The target is shikimate kinase from Ignavibacteria.

Target sequence: MLNKIVYLTGFMATGKSTIGPILSNTLGWSFYDLDEVIESKYNSSIKKIFSEKGEDEFRTIENKVLAELNPNKNAIVALGGGTMMNQENIDLMKKRGVIVLFETSENEIYHRMKNKMSRPLAIDDNGNMLGEKELRNKIKELLQTRKKFYEQADIKINTGNELVGNTVDKLTKILREKINDL

Starting minibinder: HLTEEERIAREAMRVLDEIFKVARGKSEETQEKAYNGIDFAFEYADDIEELLAMLEKTLAKARQ

Predicted complex (target, then binder):
Amino acid sequence: MLNKIVYLTGFMATGKSTIGPILSNTLGWSFYDLDEVIESKYNSSIKKIFSEKGEDEFRTIENKVLAELNPNKNAIVALGGGTMMNQENIDLMKKRGVIVLFETSENEIYHRMKNKMSRPLAIDDNGNMLGEKELRNKIKELLQTRKKFYEQADIKINTGNELVGNTVDKLTKILREKINDL
Amino acid sequence: HLTEEERIAREAMRVLDEIFKVARGKSEETQEKAYNGIDFAFEYADDIEELLAMLEKTLAKARQ
């Protein structure tokens, strides 16, 4: 039976860094965070590597480190924010294992982006946050541009309004069944 | 009358809107890079000032 790597991805998905370690403990598998592996290898933060070397070189580094991260036993790998937006990375990951997409609702993405931009925006005369409609429209456009990459995920799991433990239980069952069938 | 934080948030929204506007007129590859820059900014920025700075860099690159 070949070893399997389970790659975790998702746009602004909070579950990767929380669910990943718990899932690996539940399965008895190794856990890797791709950003941390890159940071350790280059002795520098992701932000610093990106700002100093530029996007094209960072993506080359990311692809190389992803390729080198090929453990000899079953593992969970949490991906960086843009790792999935590279067809070469997708092709590599599908050869080695299974891609899991954590689906985050548009409404949840809106709230996370809004919180990053400023907690209280002014309320307009209709009771709506100023810029809410515009930001929600931007989120829809952004998700549409991601669609061709995220459609290639092997497993899609919705994390909205669920306890972390429920999501871990669901994914554990799916992964045990899928790996046994291979 | 806006607080400084509210002014920065409005500017970040304006820059974000401009990134989408500029990217739509570019190649698919340039659009993908611009949108990846947005993802990066929202994922890694620690506060609104850093978010704005990252979005401004993304916009500048998209205009090239």

All structures here are computed, and every effect on binding is a prediction drawn from them rather than a measurement.

The G37Q variant is predicted to associate with the target more readily than the starting design. Gly37, in the binder's second helix, has no side chain to offer, whereas glutamine reaches the target's Glu55, lies against it and forms a hydrogen bond. That probably outweighs the loss of two hydrogen bonds to the target's Arg146, and the mutation is kept.

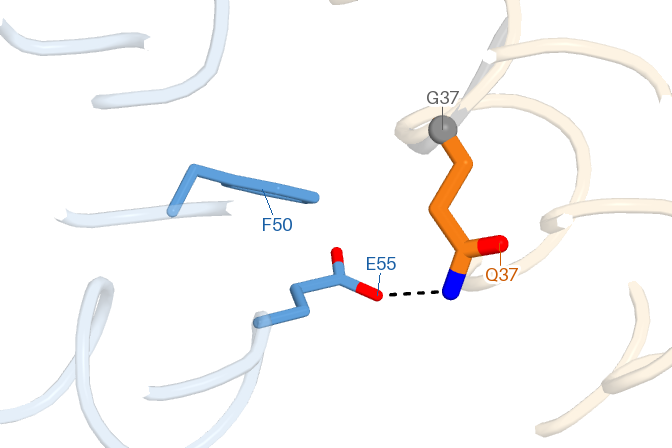
G37Q beside the target's Phe50 and Glu55, with the old side chain in gray, the new one in orange and target residues in blue. Here and below, any dashes link polar atoms that lie close in one sampled model; the text counts only contacts that most of the models share.

Combining E6Y, N36E and D46E is likely a major setback. Beforehand, the binder's Glu6 touches the target's Pro120, Asn36 rests on its Met85, and Asp46 pairs with its Lys47. The variant cannot be placed reliably on the target, so no single mutation can be blamed, and all three are dropped.

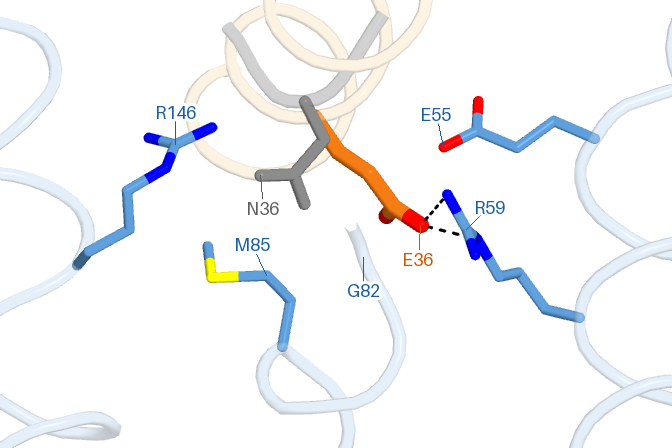
N36E with the target's Glu55, Arg59, Met85 and Arg146.

When D17N is modeled, the complex is destabilized relative to the best design so far. Asp17, in the binder's first helix, forms a salt bridge with the target's Lys138. Asparagine is similar in size and still hydrogen bonds to the lysine, which points to the missing charge as the cost. Asp17 stays.

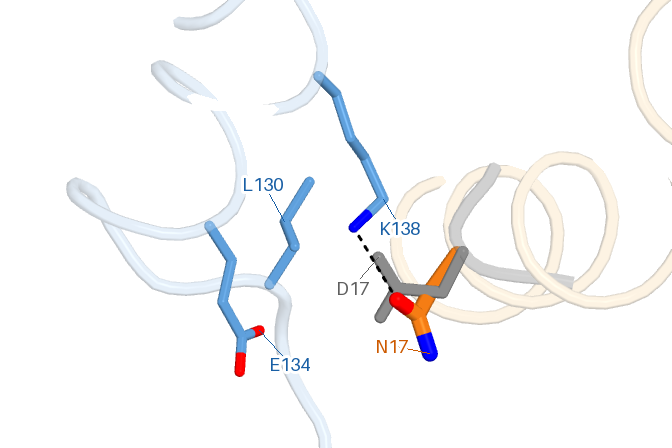
D17N near the target's Leu130, Glu134 and Lys138.

As far as predicted binding goes, E32F is beneficial. This second-helix position gives up a salt bridge with the target's Lys148 and instead sets an aromatic ring against its Met85 and Phe149. Covering those greasy side chains seems to be worth more than the charge pair, and Phe32 is carried forward.

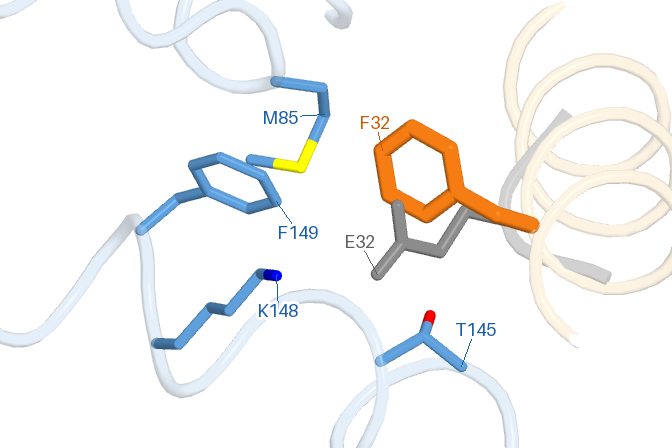
E32F among the target's Met85, Thr145, Lys148 and Phe149.

The D17A variant is expected to associate far less readily than the best design so far. Alanine loses hold of the target's Lys138, as does the binder's neighboring Leu16. Asparagine at least kept a hydrogen bond, which may be why removing both charge and reach costs more. The variant is discarded.

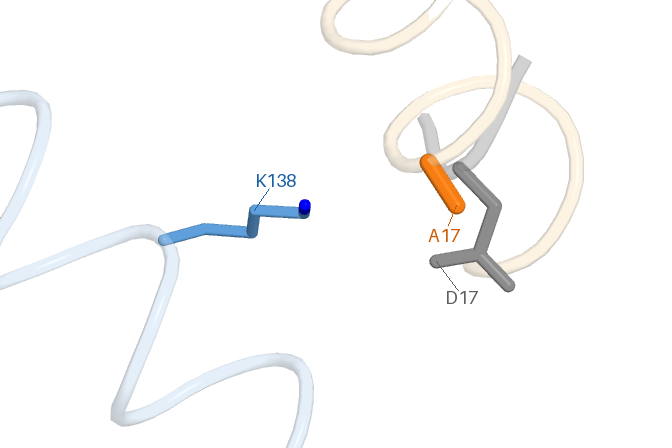
D17A opposite the target's Lys138.

M13E is likely an improvement. Like methionine, glutamate at this first-helix position leans on the target's Met117, but it adds a salt bridge to Arg119. The new pairing appears to help even though the binder's Arg10 now sits near that same positive charge. Glu13 is kept.

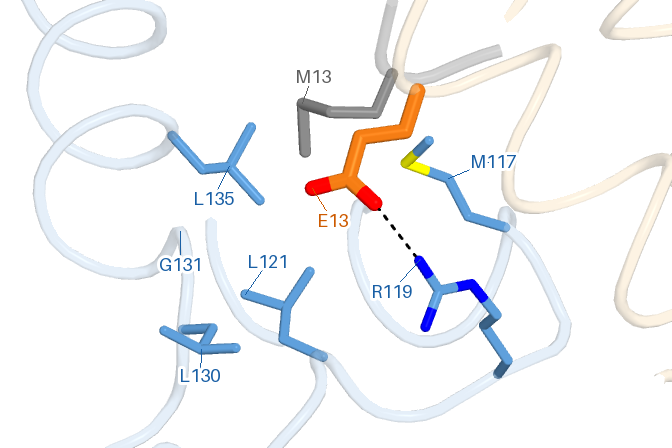
M13E with target residues including Met117, Arg119 and Leu130.

Modeling K57Y leaves the complex about as stable as before. Lys57, in the binder's third helix, only grazes the target's Ser51, while tyrosine settles against its Phe50. The added aromatic contact brings no clear benefit, so lysine remains.

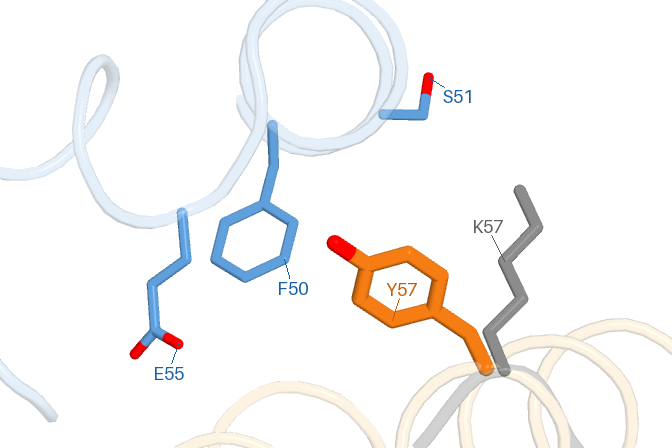
K57Y near the target's Phe50, Ser51 and Glu55.

For binding the target, G25Q is predicted to be neutral. Neither glycine nor glutamine makes a lasting contact from this spot in the binder's first helix, and the variant is set aside.

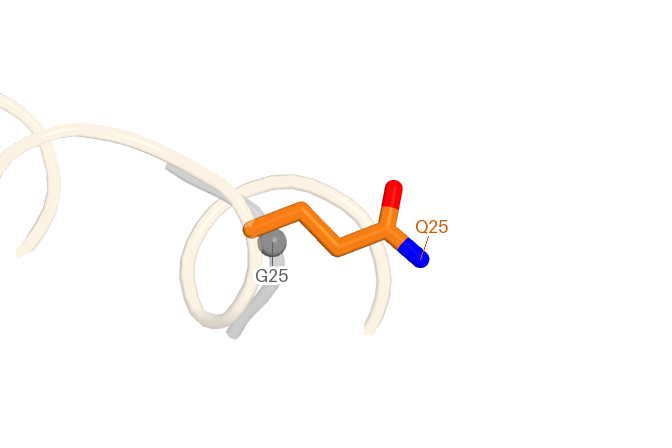
G25Q, with no target residue close enough to draw.

The F32L variant is computed to associate less readily than the best design so far. Leucine still meets the target's Phe149 but no longer reaches Met85. Being hydrophobic is apparently not enough here, since the larger ring spans both residues. The binder retains Phe32.

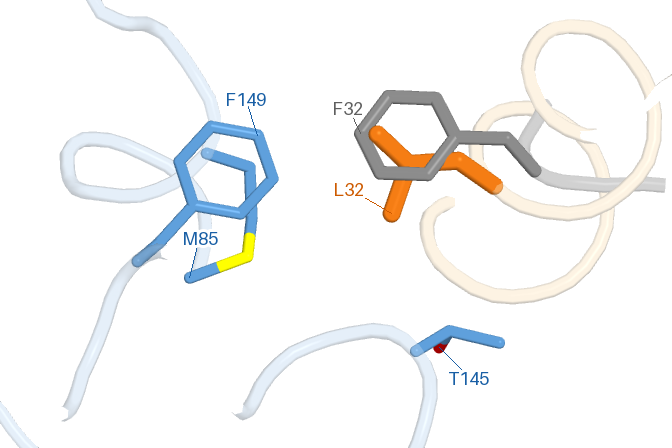
F32L with the target's Met85, Thr145 and Phe149.

A12L is likely a wash. Leucine in the binder's first helix makes fuller contact with the target's Met117 than alanine does, but the binder's Leu51 loses its own contact with that methionine. One may simply replace the other, and Ala12 stays.

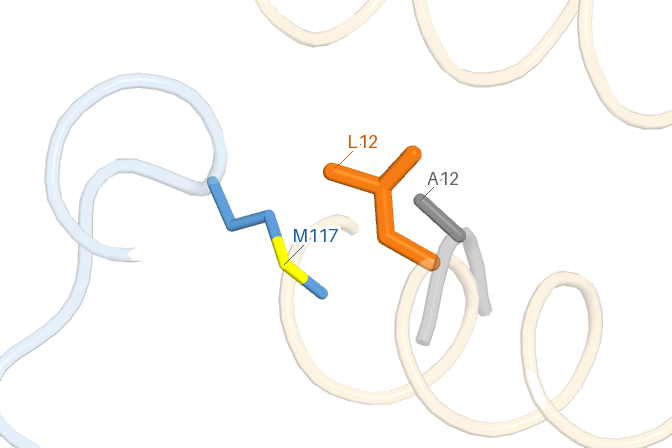
A12L next to the target's Met117.

When A12Y, F20Y and F42T are modeled together, the complex is severely destabilized. The binder's Ala12 is marginal to the interface, but Phe20 lies against the target's Lys138, Glu141 and Leu142, and Phe42 nestles among its Met12, Met113, Lys116 and Met117. Small, polar threonine could be a poor match for those methionines, but with no trustworthy bound structure and three simultaneous mutations, the cause is unresolved. None is kept.

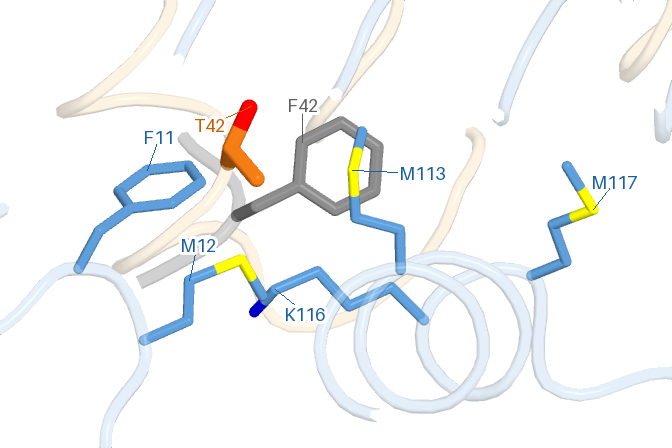
F42T among the target's Phe11, Met12, Met113, Lys116 and Met117.

In terms of predicted binding, the combination of G25Q, T30Q and D39V is beneficial. Binder positions 25 and 30 make no stable contact before or after. In the second helix, Val39 gives up aspartate's salt bridge with the target's Arg146, stays against that residue and Phe11, and adds Leu142. Meanwhile, the binder's Asn36 hydrogen bonds to Arg146, and its Glu43 to the backbone of the target's Met12. Valine plausibly suits this partly greasy patch, though it is never tested alone. All three mutations are carried forward.

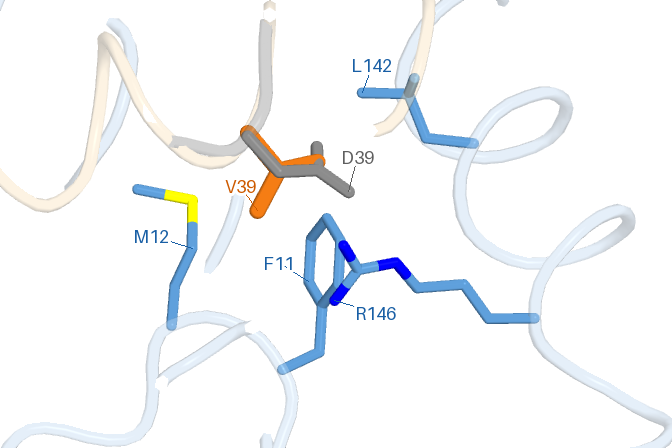
D39V with the target's Phe11, Met12, Leu142 and Arg146.

A variant carrying E5W, R10M and I48G is predicted to associate about as readily as the best design so far. In the binder's first helix, Trp5 gains a contact with the target's Arg119, while Met10 loses arginine's faint touch on Leu130. In the third helix, Gly48 gives up isoleucine's contact with the target's Met117. Gains and losses may cancel, and the set is dropped.

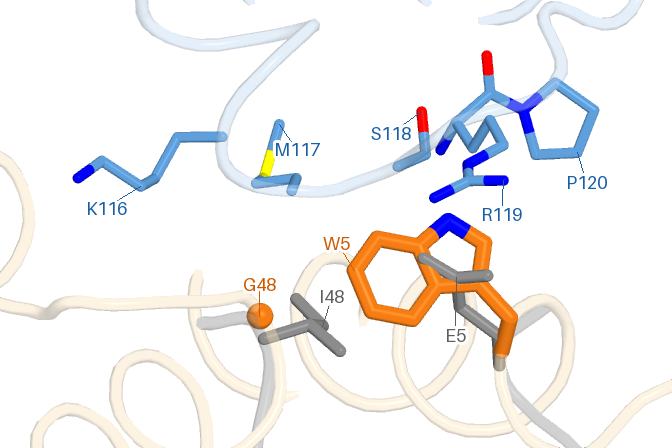
E5W and I48G along the target's stretch from Lys116 to Pro120.

E13M likely makes little difference. Both residues rest on the target's Met117, and in the best design so far the binder's Glu13 no longer shows its salt bridge to Arg119. That may explain why undoing a once helpful mutation now costs so little. Glu13 remains.

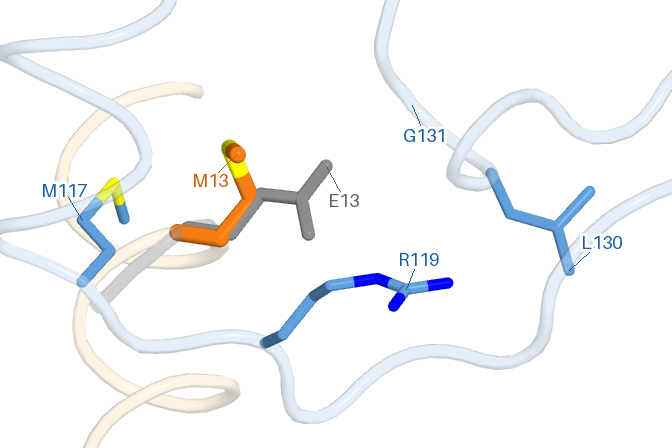
E13M near the target's Met117, Arg119, Leu130 and Gly131.

With L16P, the modeled complex becomes less stable. The binder's Leu16 sits against the target's Lys138, which proline hardly reaches. Proline also lacks the backbone hydrogen that a helix relies on, so it may strain the first helix. Leucine stays.

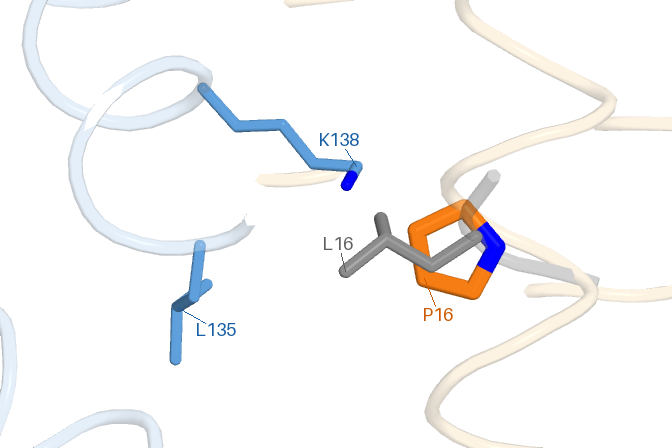
L16P beside the target's Leu135 and Lys138.

As for binding, Q37L is expected to be neutral. Leucine loses glutamine's hydrogen bond to the target's Glu55 but still lies against it and also reaches Phe50. Hydrophobic contact seems to make up for the polar one, and the binder keeps Gln37.

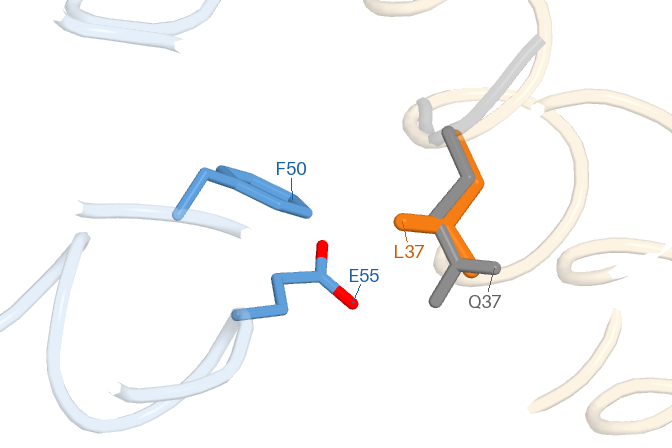
Q37L with the target's Phe50 and Glu55.

The F42Y variant is predicted to associate about as readily as the best design so far. Tyrosine, in the binder's second helix, fills the same methionine-rich site and gains a backbone hydrogen bond with the target's Lys116. The shared ring probably does most of the work, and Phe42 stays.

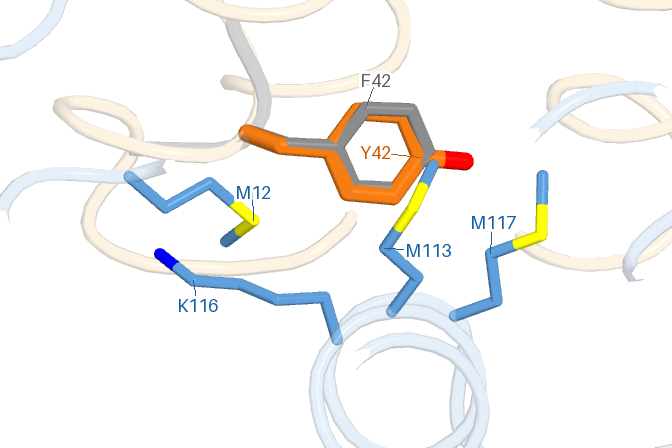
F42Y among the target's Met12, Met113, Lys116 and Met117.

Together, E5N, F40L and L51E are likely a setback. Binder position 5 has no lasting contact either way. In the second helix, Leu40 keeps the target's Phe50 but loses Ile46. In the third, Glu51 trades contact with the target's Lys116 and Met117 for a salt bridge to Arg119. Thinner hydrophobic packing is a reasonable explanation, though the mutations cannot be separated, and none is adopted.

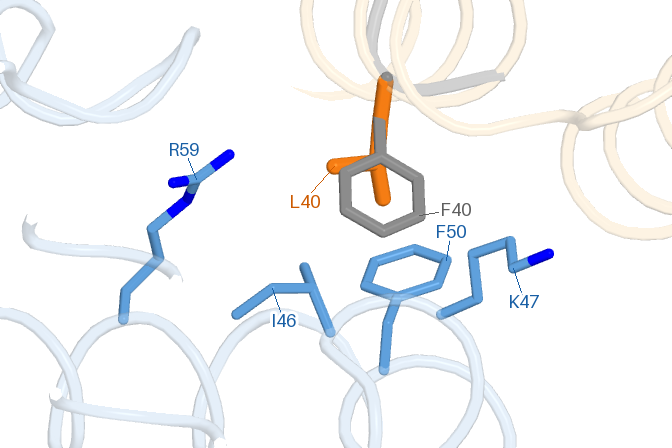
F40L near the target's Ile46, Lys47, Phe50 and Arg59.

The best design overall carries M13E, G25Q, T30Q, E32F, G37Q and D39V. It is predicted to bind far better than the starting design, and its interface is modeled with confidence.

Final sequence: HLTEEERIAREAERVLDEIFKVARQKSEEQQFKAYNQIVFAFEYADDIEELLAMLEKTLAKARQ

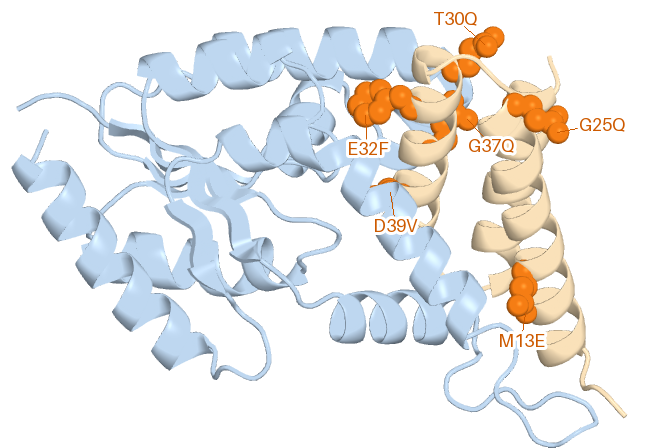
The final complex, with the target in pale blue, the binder in pale orange and side chains that differ from the start as orange spheres.

Against this target, the predictions favor a second helix that covers the hydrophobic patches. That means a large ring at binder position 32 for the target's Met85 and Phe149, and phenylalanine or tyrosine at 42 for its cluster of methionines. Valine at 39 and phenylalanine at 40 also look suitable, though that evidence comes from combined mutations. Position 37 benefits from a side chain that reaches the target's Glu55, with glutamine and leucine serving about equally.

On the first helix, the predictions favor a negative charge at 17 for the target's Lys138, with Leu16 and Phe20 packed alongside. The binder's Arg24, Tyr35, Tyr44 and Glu50 also make polar contacts but are never varied. The changes to avoid are neutralizing Asp17, shrinking Phe32 and putting proline at 16, while extra bulk at 12 or 57 adds contact without any clear predicted gain.